Scientist: What stands out at this site is a phenylalanine in the loop at the target's N-terminus, a greasy aromatic ring that a binder can cover. The target is a JAB domain-containing protein from Sphingomonadaceae, and the binder is a 73-residue minibinder.

Target sequence: MTDFFEMPERWVLPDFIWKQSLEDMALDGAKGCEGVALWLGRHHEGAAVISACVLLRGPGVVKRPNHLSISAGLMNQVTMAALELDLILIGQVHSHSPLASTDLSYPDRYLGITERGYLSLVAPDFAQNPATRLAHCGVHVHEGAAGWRRMAAAEISSRFELPDLTPHAPLVIGGPA

Starting binder: KLSRRAKILYNEAAIYFGAQKEKVFEETGDISQFDNMTLEEFIKLAIKEYEEGKQKIPMPKSAIKRLKKLMEE

Backbone model:
Amino acid sequence: MTDFFEMPERWVLPDFIWKQSLEDMALDGAKGCEGVALWLGRHHEGAAVISACVLLRGPGVVKRPNHLSISAGLMNQVTMAALELDLILIGQVHSHSPLASTDLSYPDRYLGITERGYLSLVAPDFAQNPATRLAHCGVHVHEGAAGWRRMAAAEISSRFELPDLTPHAPLVIGGPA
Amino acid sequence: KLSRRAKILYNEAAIYFGAQKEKVFEETGDISQFDNMTLEEFIKLAIKEYEEGKQKIPMPKSAIKRLKKLMEE
């Protein structure tokens, strides 16, 4: 068995990227729908350093109250943008309704990206609370053959840094902003 | 240690691996055929099907060609 990616020791998620993710998902949440953001970055000295937030638009993304899907074609556009910027896909966040848990669903666990070190976060309450912190979310990392693991609060606090860096615009892919 | 370009291309392949699992799940309700398949094995299968003209896996020809070149290096 070959694992193409090393497991990061820690993640750097600039606060403005976390805010961009929440704000965009909150727009969908105001309509009673799940939202999503993707994160691009690079590995550097044992860290996965996130440097761009990807927001999805157009017919390639389907946002429903209990369902979220991204077409392979739209994901291909994301990877082409990543190639142009010399970045890799580090992880993602999506939102669940106030009535759902922040665990990964069966489709999330088995039908999405399942590469070692990939992050999949689930934000509660349709991302309606702008003060949502990582500890409020289901924070999951893929461990390759061992599957998905949900991080405990202590692990989240020790492995994530959210520095206050100078913001730049997110990447909007698949349609108009 | 993989180059950044190689990681990006493998990310792309992982997307199509997930898409293939979803297709099989929708058709049969059973993805157990993938339980022990690695991404590398999936890529090799996609390349083989392309070369045989079958191309049932929904990976674009350009992605397959990039991955084939990468794996030959």
């Amino acid at each position: 068995m070959t694992d193409f990616f090393e497991m990061p020791e820690r993640w750097v998620l600039p606060d403005f990227i976390w805010k961009q993710s929440l704000e965009d998902m909150a727009l969908d949440g105001a309509k009673g729908c799940e939202g999503v953001a993707l994160w691009l970055g690079r590995h550097h000295e044992g860290a996965a350093v996130i440097s761009a937030c990807v927001l999805l638009r157009g017919p390639g993304v389907v946002k429903r109250p209990n369902h979220l899907s991204i077409s392979a074609g739209l994901m291909n556009q994301v990877t082409m943008a990543a190639l142009e910027l010399d970045l890799i896909l580090i992880g993602q966040v999506h939102s669940h309704s106030p009535l759902a848990s922040t665990d990964l669903s069966y489709p999330d666990r088995y039908l999405g990206i399942t590469e070692r070190g990939y992050l999949s976060l689930v934000a509660p309450d349709f991302a309606q609370n702008p003060a949502t912190r990582l500890a409020h979310c289901g924070v999951h990392v893929h461990e390759g053959a061992a599957g998905w693991r949900r991080m405990a609060a202590a692990e989240i606090s020790s492995r994530f840094e959210l520095p206050d860096l100078t913001p730049h615009a997110p990447l909007v892919i698949g349609g108009p902003a | 240690k993989l180059s950044r370009r190689a990681k990006i291309l493998y990310n792309e392949a992982a997307i199509y691996f997930g898409a293939q699992k979803e297709k099989v799940f929708e058709e049969t309700g059973d993805i157990s055929q993938f339980d022990n398949m690695t991404l590398e094995e999936f890529i090799k299968l996609a390349i083989k099907e392309y070369e045989e003209g079958k191309q049932k896996i929904p990976m674009p020809k350009s992605a397959i060609k990039r991955l084939k070149k990468l794996m030959e290096e």

Colleague: That ring is the target's Phe4, and the binder's Leu2, Tyr10, Leu39 and Glu40 all touch it. Most other contacts come from the binder's first helix, which runs along target residues such as Leu83, Ile88, Leu89 and Leu111. Both the structures and the outcomes we discuss are computer predictions scored at the interface, not measurements, so whether any design really binds is unknown.

Scientist: The first round makes two swaps in the binder: Leu2 to Ile, in the opening loop, and Ile8 to Tyr, on the first helix. What happens?

Colleague: Predicted affinity decreases, so the starting design remains the baseline. There, Leu2 touches the target's Phe4, while Ile8 sits against Leu83, Asp86, Leu87 and Ile88. The variant's placement isn't predicted reliably, so its new contacts can't be read. Tyrosine's extra bulk and polar hydroxyl may suit that mostly greasy patch poorly, but the pair isn't separated.

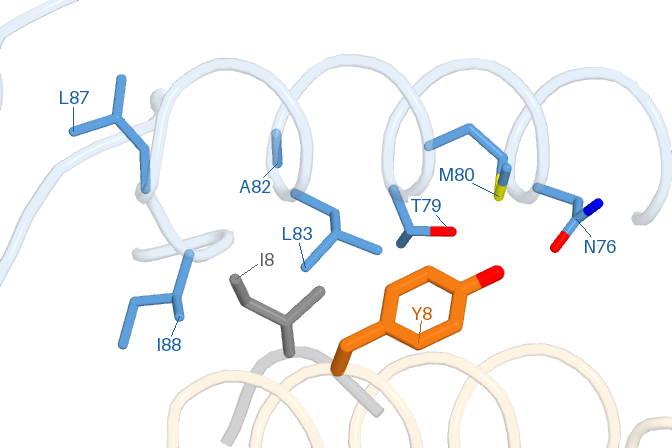
Ile8 to Tyr near the target's Leu83, Leu87 and Ile88, with the old side chain gray, the new one orange and the target's residues blue. Only one of the repeated predictions is pictured each time, with dashes for its possible hydrogen bonds; the description keeps to bonds found in a majority of the models.

Scientist: Next, Gly18 to Ser on the first helix and Pro58 to Ile in a later loop?

Colleague: Together they are predicted to strengthen binding by a large margin, and both enter the baseline. Gly18 makes only slight contact with the target's Leu111 and Gly112. Ser18 hydrogen-bonds to the backbone of Leu111 and rests against Gly112 and Ile113. Position 58 goes from no steady contact to a light touch on Ala72. Serine's small polar side chain plausibly helps, though this round can't divide the credit.

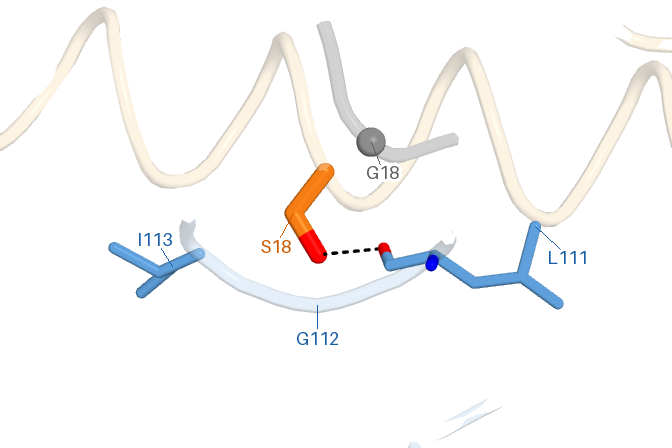
Gly18 to Ser beside the target's Leu111, Gly112 and Ile113.

Scientist: What if Ser18 goes back to Gly, alongside Tyr10 to Leu on the same helix?

Colleague: Computed binding holds about level, and the baseline stays put. Leu10 still covers the target's Phe4 and Phe5, as Tyr10 did, so a greasy side chain without the ring seems sufficient. Gly18 loses the hydrogen bond to Leu111's backbone and keeps only faint contacts. That loss carries no visible penalty here, which leaves the source of the previous gain open.

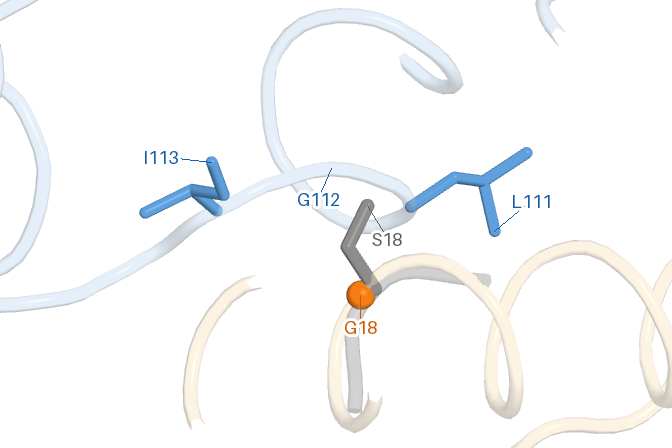
Ser18 to Gly beside the target's Leu111, Gly112 and Ile113.

Scientist: Two aromatic swaps on the first helix now: Ile8 to Phe and Phe25 to Tyr?

Colleague: The variant is predicted to bind better, and both swaps are carried forward. Ile8 lies against the target's Leu83, Asp86 and Ile88; Phe8 trades the Asp86 contact for Ala82 and keeps the other two. Phe25 touches Tyr106 and Leu111, while Tyr25 is left with Leu111 alone. The larger greasy side chain at position 8 may help, but the two effects aren't isolated.

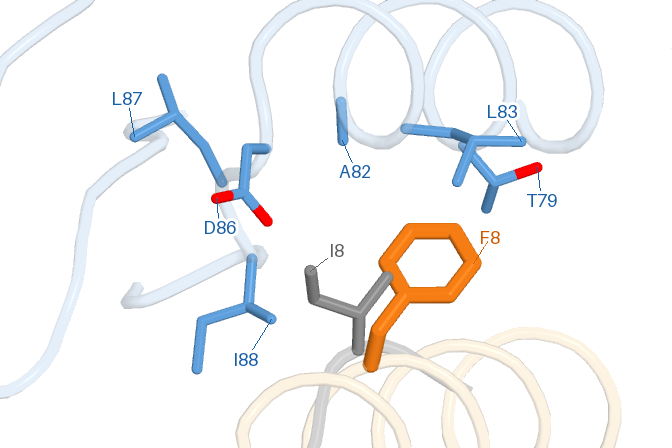
Ile8 to Phe near the target's Ala82, Leu83 and Ile88.

Scientist: A single swap next: Lys7 to Glu, one position earlier on the helix?

Colleague: It is predicted to be helpful, and Glu7 joins the baseline. Lys7 only grazes the target's Phe5, His43 and Ile88. Glu7 hydrogen-bonds to His43 and sits more firmly against Ile88. An acidic side chain probably suits this spot better than a basic one, since it can pair with the histidine and the target's Arg42 is its neighbor in sequence.

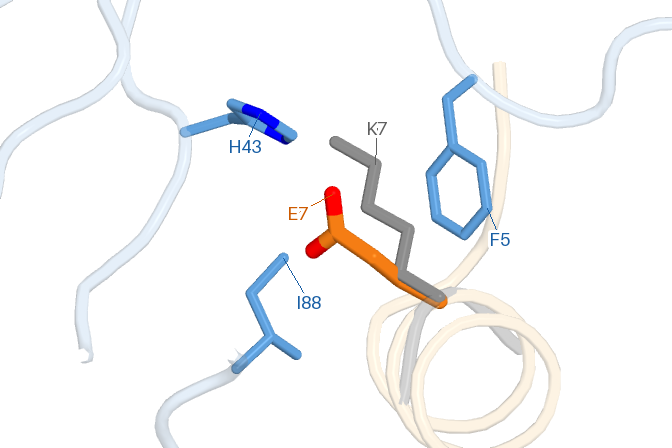
Lys7 to Glu near the target's Phe5, His43 and Ile88.

Scientist: Then Ala14 to Asn and Glu22 to Lys, both on the first helix?

Colleague: Predicted affinity increases, and the pair is kept. Ala14 merely rests against the target's Glu115, whereas Asn14 also hydrogen-bonds to it, as a polar side chain can. Position 22 touches Leu111 before and after, so its contacts don't explain a benefit from the charge reversal. Nearby, Ala19 loses its contact with Ala72, and Lys21 loses its hold on Leu111 and its hydrogen bond to Tyr110's backbone. The net result is still a gain, with the credit shared.

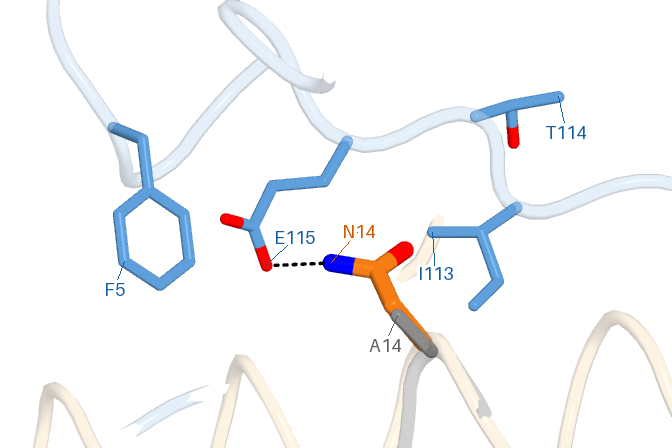
Ala14 to Asn near the target's Glu115, with Ile113 and Thr114 alongside.

Scientist: How about Asn11 to Gln on the first helix with Leu39 to Lys on the second?

Colleague: This round is predicted to weaken binding severely, so neither swap is kept. Gln11 retains Asn11's contacts with the target's Ile88 and Leu89 and its hydrogen bonds to Leu89's backbone and to Glu115, and it adds Phe5. Leu39, however, covers Phe4; Lys39 gives that up for a hydrogen bond to Thr114's backbone. Swapping a greasy side chain for a charged one beside Phe4 is a likely cost, though Glu7 also loses His43 and Phe8 shifts away from Ala82 and Ile88.

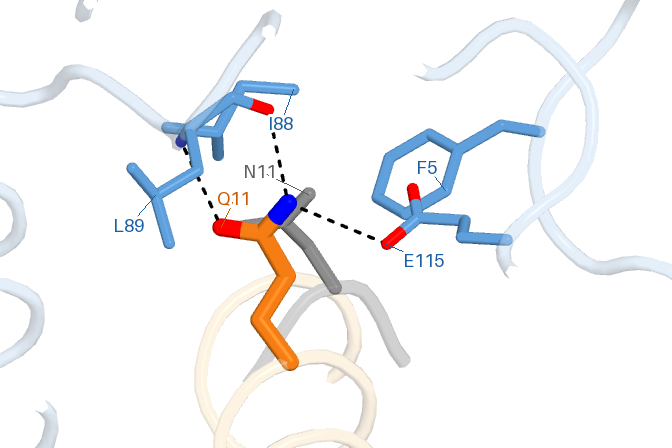
Asn11 to Gln near the target's Phe5, Ile88, Leu89 and Glu115.

Scientist: And Tyr10 to His with Lys22 to Tyr, both on the first helix?

Colleague: Computed binding goes down sharply, and the baseline is unchanged. Tyr10 touches the target's Phe4 and Phe5, but His10 reaches only Phe4. Leu2 also loses Phe5, Leu39 loses Phe4, and Glu7 drops its hydrogen bond to His43. Histidine is more polar than tyrosine or leucine, which may loosen the grip on the phenylalanines. Tyr22 still touches Leu111, so its share is unclear.

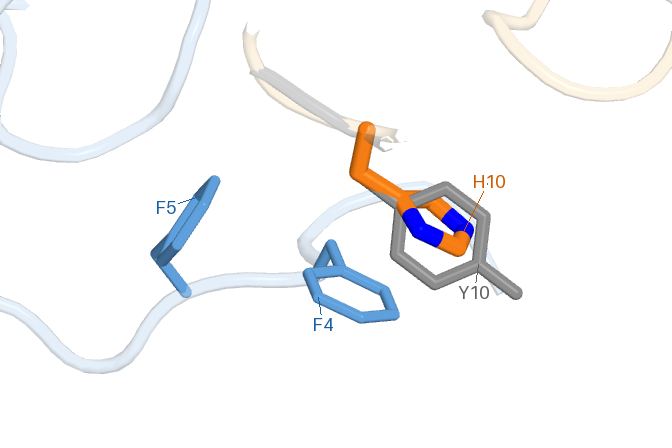
Tyr10 to His beside the target's Phe4 and Phe5.

Scientist: Tyr16 to Phe on the first helix, plus Glu40 to Tyr on the second?

Colleague: The pair is predicted to be harmless but no improvement, so it isn't adopted. Tyr16 hydrogen-bonds to the target's Asn76; Phe16 lacks the hydroxyl and simply lies against that residue. Position 40 touches Phe4 either way. The lost hydrogen bond is apparently either minor or offset by the other swap.

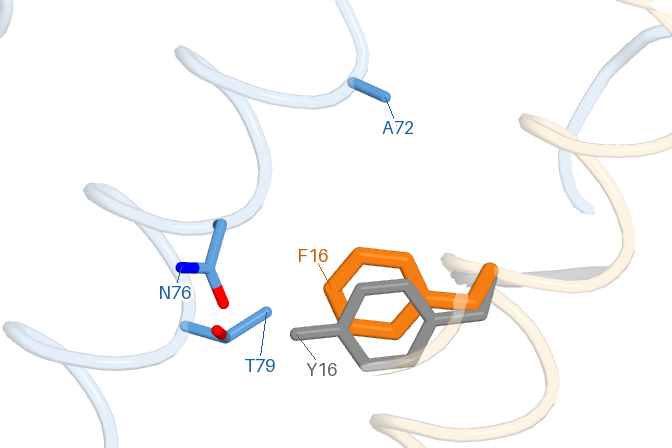
Tyr16 to Phe near the target's Ala72, Asn76 and Thr79.

Scientist: Suppose Lys21 becomes Tyr and Glu40 becomes Thr?

Colleague: The variant is predicted to bind much worse, and it is set aside. In the baseline, Lys21 has only light contact with the target's Tyr110, Leu111 and Thr114, and Glu40 touches Phe4. The variant's pose is too uncertain to show what replaces them. Such modest contacts don't explain so large a drop.

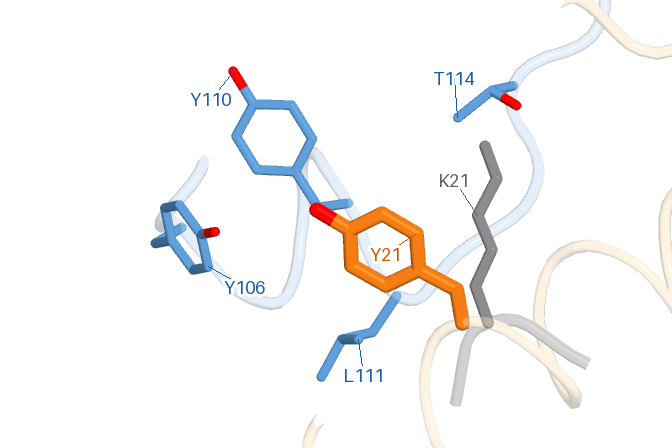
Lys21 to Tyr near the target's Tyr106, Tyr110, Leu111 and Thr114.

Scientist: Leu2 to Tyr in the opening loop, with Lys22 to Glu on the first helix?

Colleague: Predicted affinity decreases, and the baseline stands. Leu2 touches both the target's Phe4 and Phe5, but Tyr2 keeps only Phe4, while Leu39 and Glu40 lose Phe4. Glu22 still touches Leu111. The thinner cover over the phenylalanines may be the cost, though the charge reversal at 22 could contribute.

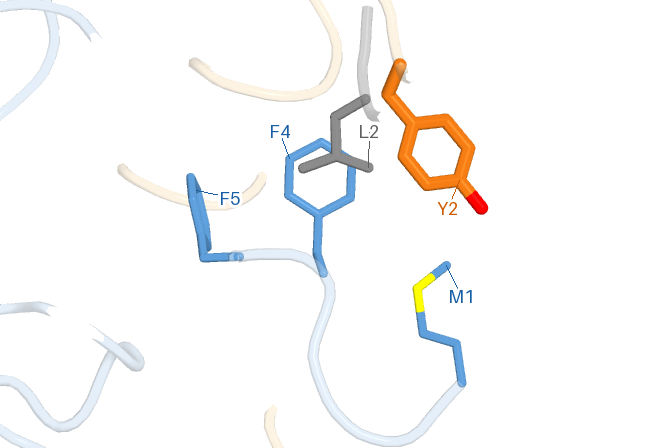
Leu2 to Tyr near the target's Met1, Phe4 and Phe5.

Scientist: Tyr10 to Leu again, this time with Tyr25 back to Phe?

Colleague: Nothing much changes in computed binding, so the baseline holds. Leu10 covers the target's Phe4 and Phe5 just as Tyr10 does, and Phe25 keeps Tyr106 and Leu111. Both positions seem to rely on greasy contact more than on a hydroxyl.

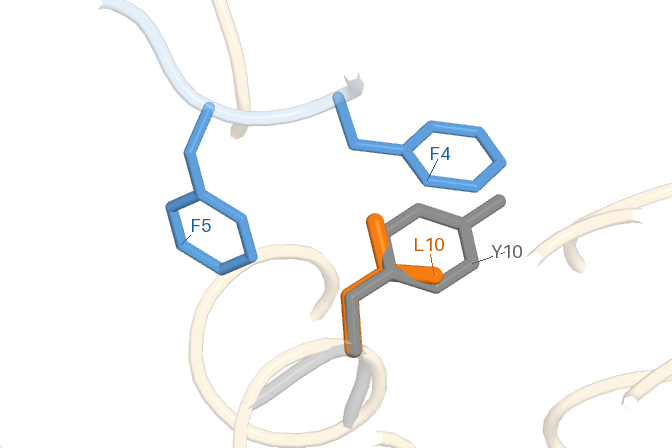
Tyr10 to Leu beside the target's Phe4 and Phe5.

Scientist: Lys21 to Glu, with Glu40 to Asp on the second helix?

Colleague: It is predicted to be very harmful, and neither swap is retained. Lys21's light contacts with the target's Tyr110, Leu111 and Thr114 and Glu40's contact with Phe4 can't be traced in the variant, whose placement is unreliable. Position 21 reverses its charge and position 40 gets a shorter acid, but nothing here shows which matters.

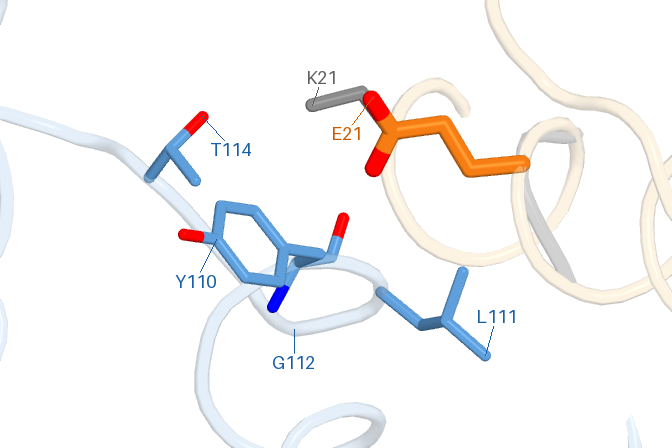
Lys21 to Glu, laid onto the earlier design's pose, near the target's Tyr110, Leu111, Gly112 and Thr114.

Scientist: Lys1 to Asn at the start of the chain, and Ser18 to Thr?

Colleague: Together they are predicted to weaken binding greatly, so the baseline keeps Lys1 and Ser18. Lys1 has no steady contact to lose. Ser18 hydrogen-bonds to the backbone of the target's Leu111 and sits against Gly112 and Ile113. Threonine's extra methyl may be too bulky there, but without a dependable pose that is only a guess.

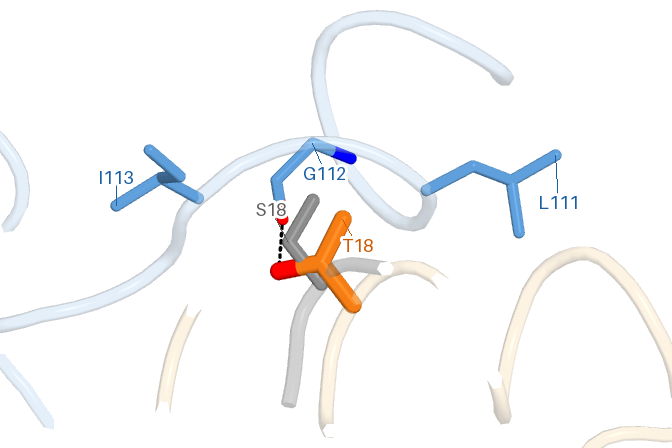
Ser18 to Thr beside the target's Leu111, Gly112 and Ile113.

Scientist: Tyr10 to Leu once more, now with Ile58 to Val?

Colleague: Predicted affinity stays about the same, and the baseline is untouched. Leu10 again keeps the target's Phe4 and Phe5. Val58, slightly smaller than Ile58, loses the contact with Ala72, which appears to matter little.

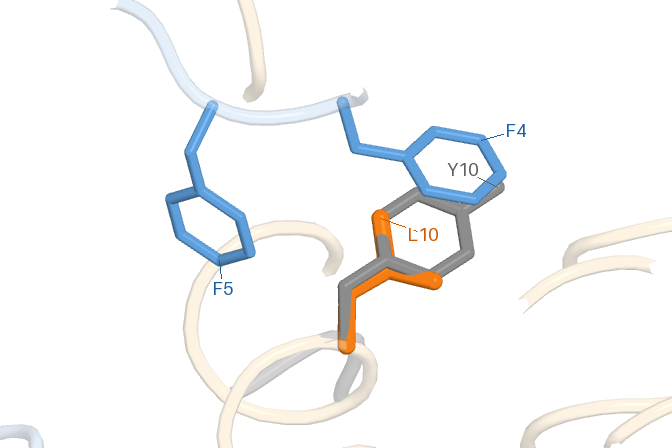
Tyr10 to Leu beside the target's Phe4 and Phe5.

Scientist: Ser18 to Ala, on its own?

Colleague: This swap is predicted to be neutral, so Ser18 stays. Ala18 can't make the side-chain hydrogen bond to Leu111's backbone, yet it still rests against the target's Gly112 and Ile113. Lys22 moves from Leu111 to a hydrogen bond with Ile70's backbone. Small size may matter more at 18 than that one hydrogen bond.

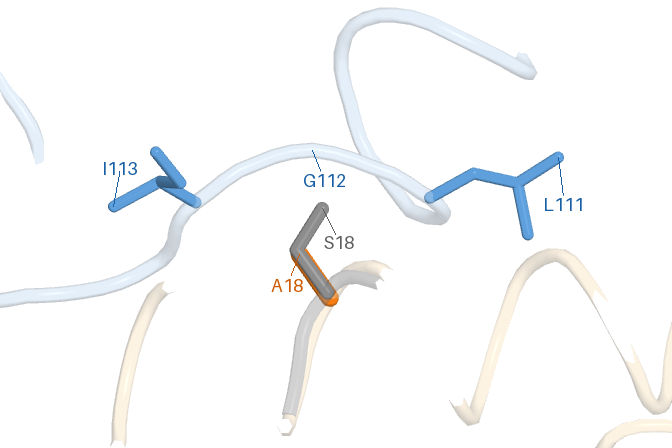
Ser18 to Ala beside the target's Leu111, Gly112 and Ile113.

Scientist: Phe8 to Ser, also alone?

Colleague: Computed binding neither rises nor falls appreciably, and Phe8 remains. It gives up greasy contacts with the target's Ala82, Leu83 and Ile88, while Ser8 hydrogen-bonds to Arg42. Arg4's backbone gains a hydrogen bond to Arg42 too, and Ser18 loses Gly112. New polar contacts may offset the lost greasy ones.

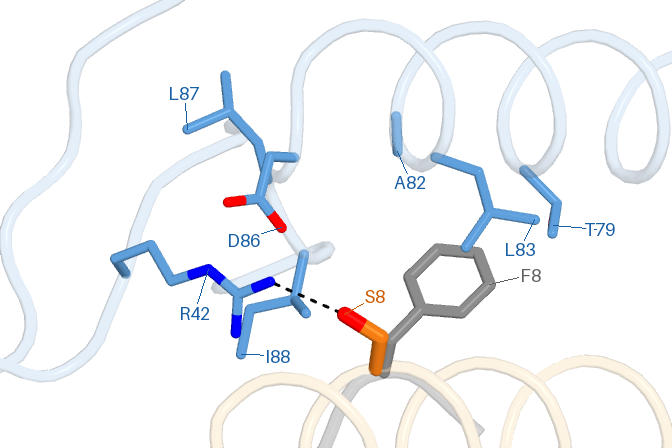
Phe8 to Ser near the target's Arg42, Ala82, Leu83 and Ile88.

Scientist: And Ser18 to Met, with Ile31 to Val in the loop after the first helix?

Colleague: The variant is predicted to bind far worse, so the baseline is kept. Met18 touches the target's Met75 and Gly112 but loses the hydrogen bond to Leu111's backbone and the contact with Ile113. Val31 still holds Leu111, exchanging Tyr110 for Tyr106. Elsewhere, Glu7 loses His43 and Asn11 loses its hydrogen bond to Glu115. Methionine's bulk is a plausible cause, though not an isolated one.

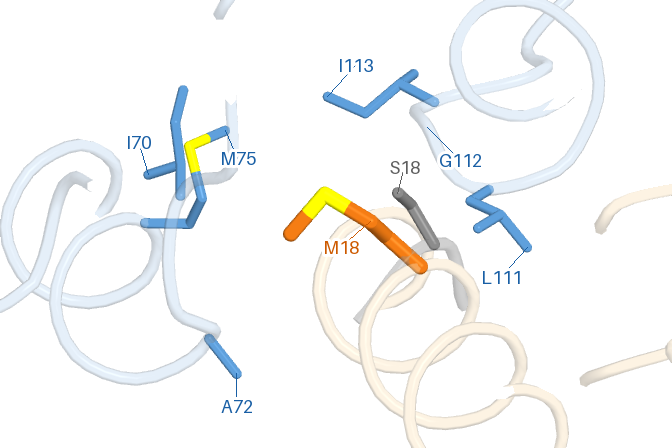
Ser18 to Met near the target's Met75, Leu111, Gly112 and Ile113.

Scientist: So which design comes out on top?

Colleague: The baseline as it stood after Ala14 to Asn and Glu22 to Lys. It also carries Glu7, Phe8, Ser18, Tyr25 and Ile58, and is predicted to bind far better than the start.

Final binder: KLSRRAEFLYNEANIYFSAQKKKVYEETGDISQFDNMTLEEFIKLAIKEYEEGKQKIIMPKSAIKRLKKLMEE

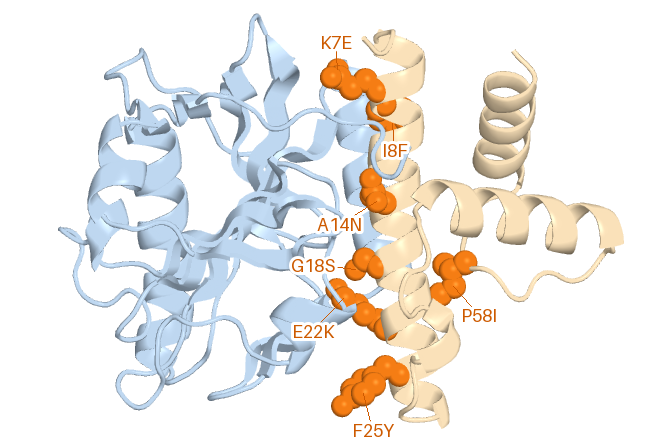
The whole final complex, with the target pale blue, the binder pale orange and the side chains that differ from the start as orange spheres.

Scientist: What does this target want from a binder, then?

Colleague: The predictions favor a greasy cover over the target's Phe4 and Phe5. Leucine at binder positions 2 and 39 and tyrosine or leucine at 10 fit that; histidine at 10 and lysine at 39 appear only in losing pairs. Position 7 gives the clearest single lesson: glutamate, which reaches His43, is favored over lysine. Asparagine at 14 can engage Glu115, but its gain is shared with lysine at 22, where glutamate and tyrosine appear in losing pairs.

Position 18, near Leu111, Gly112 and Ile113, wants something small. Serine, alanine and glycine all look tolerable, while threonine and methionine are best avoided, with the caution that each came with a second swap. Position 8 is more forgiving: phenylalanine and serine score alike, though tyrosine fell in a pair. Position 25 accepts phenylalanine or tyrosine against Leu111. Lysine at 21 is worth keeping, because both rounds that replace it fare much worse, even if its contacts don't say why and position 40 changed each time.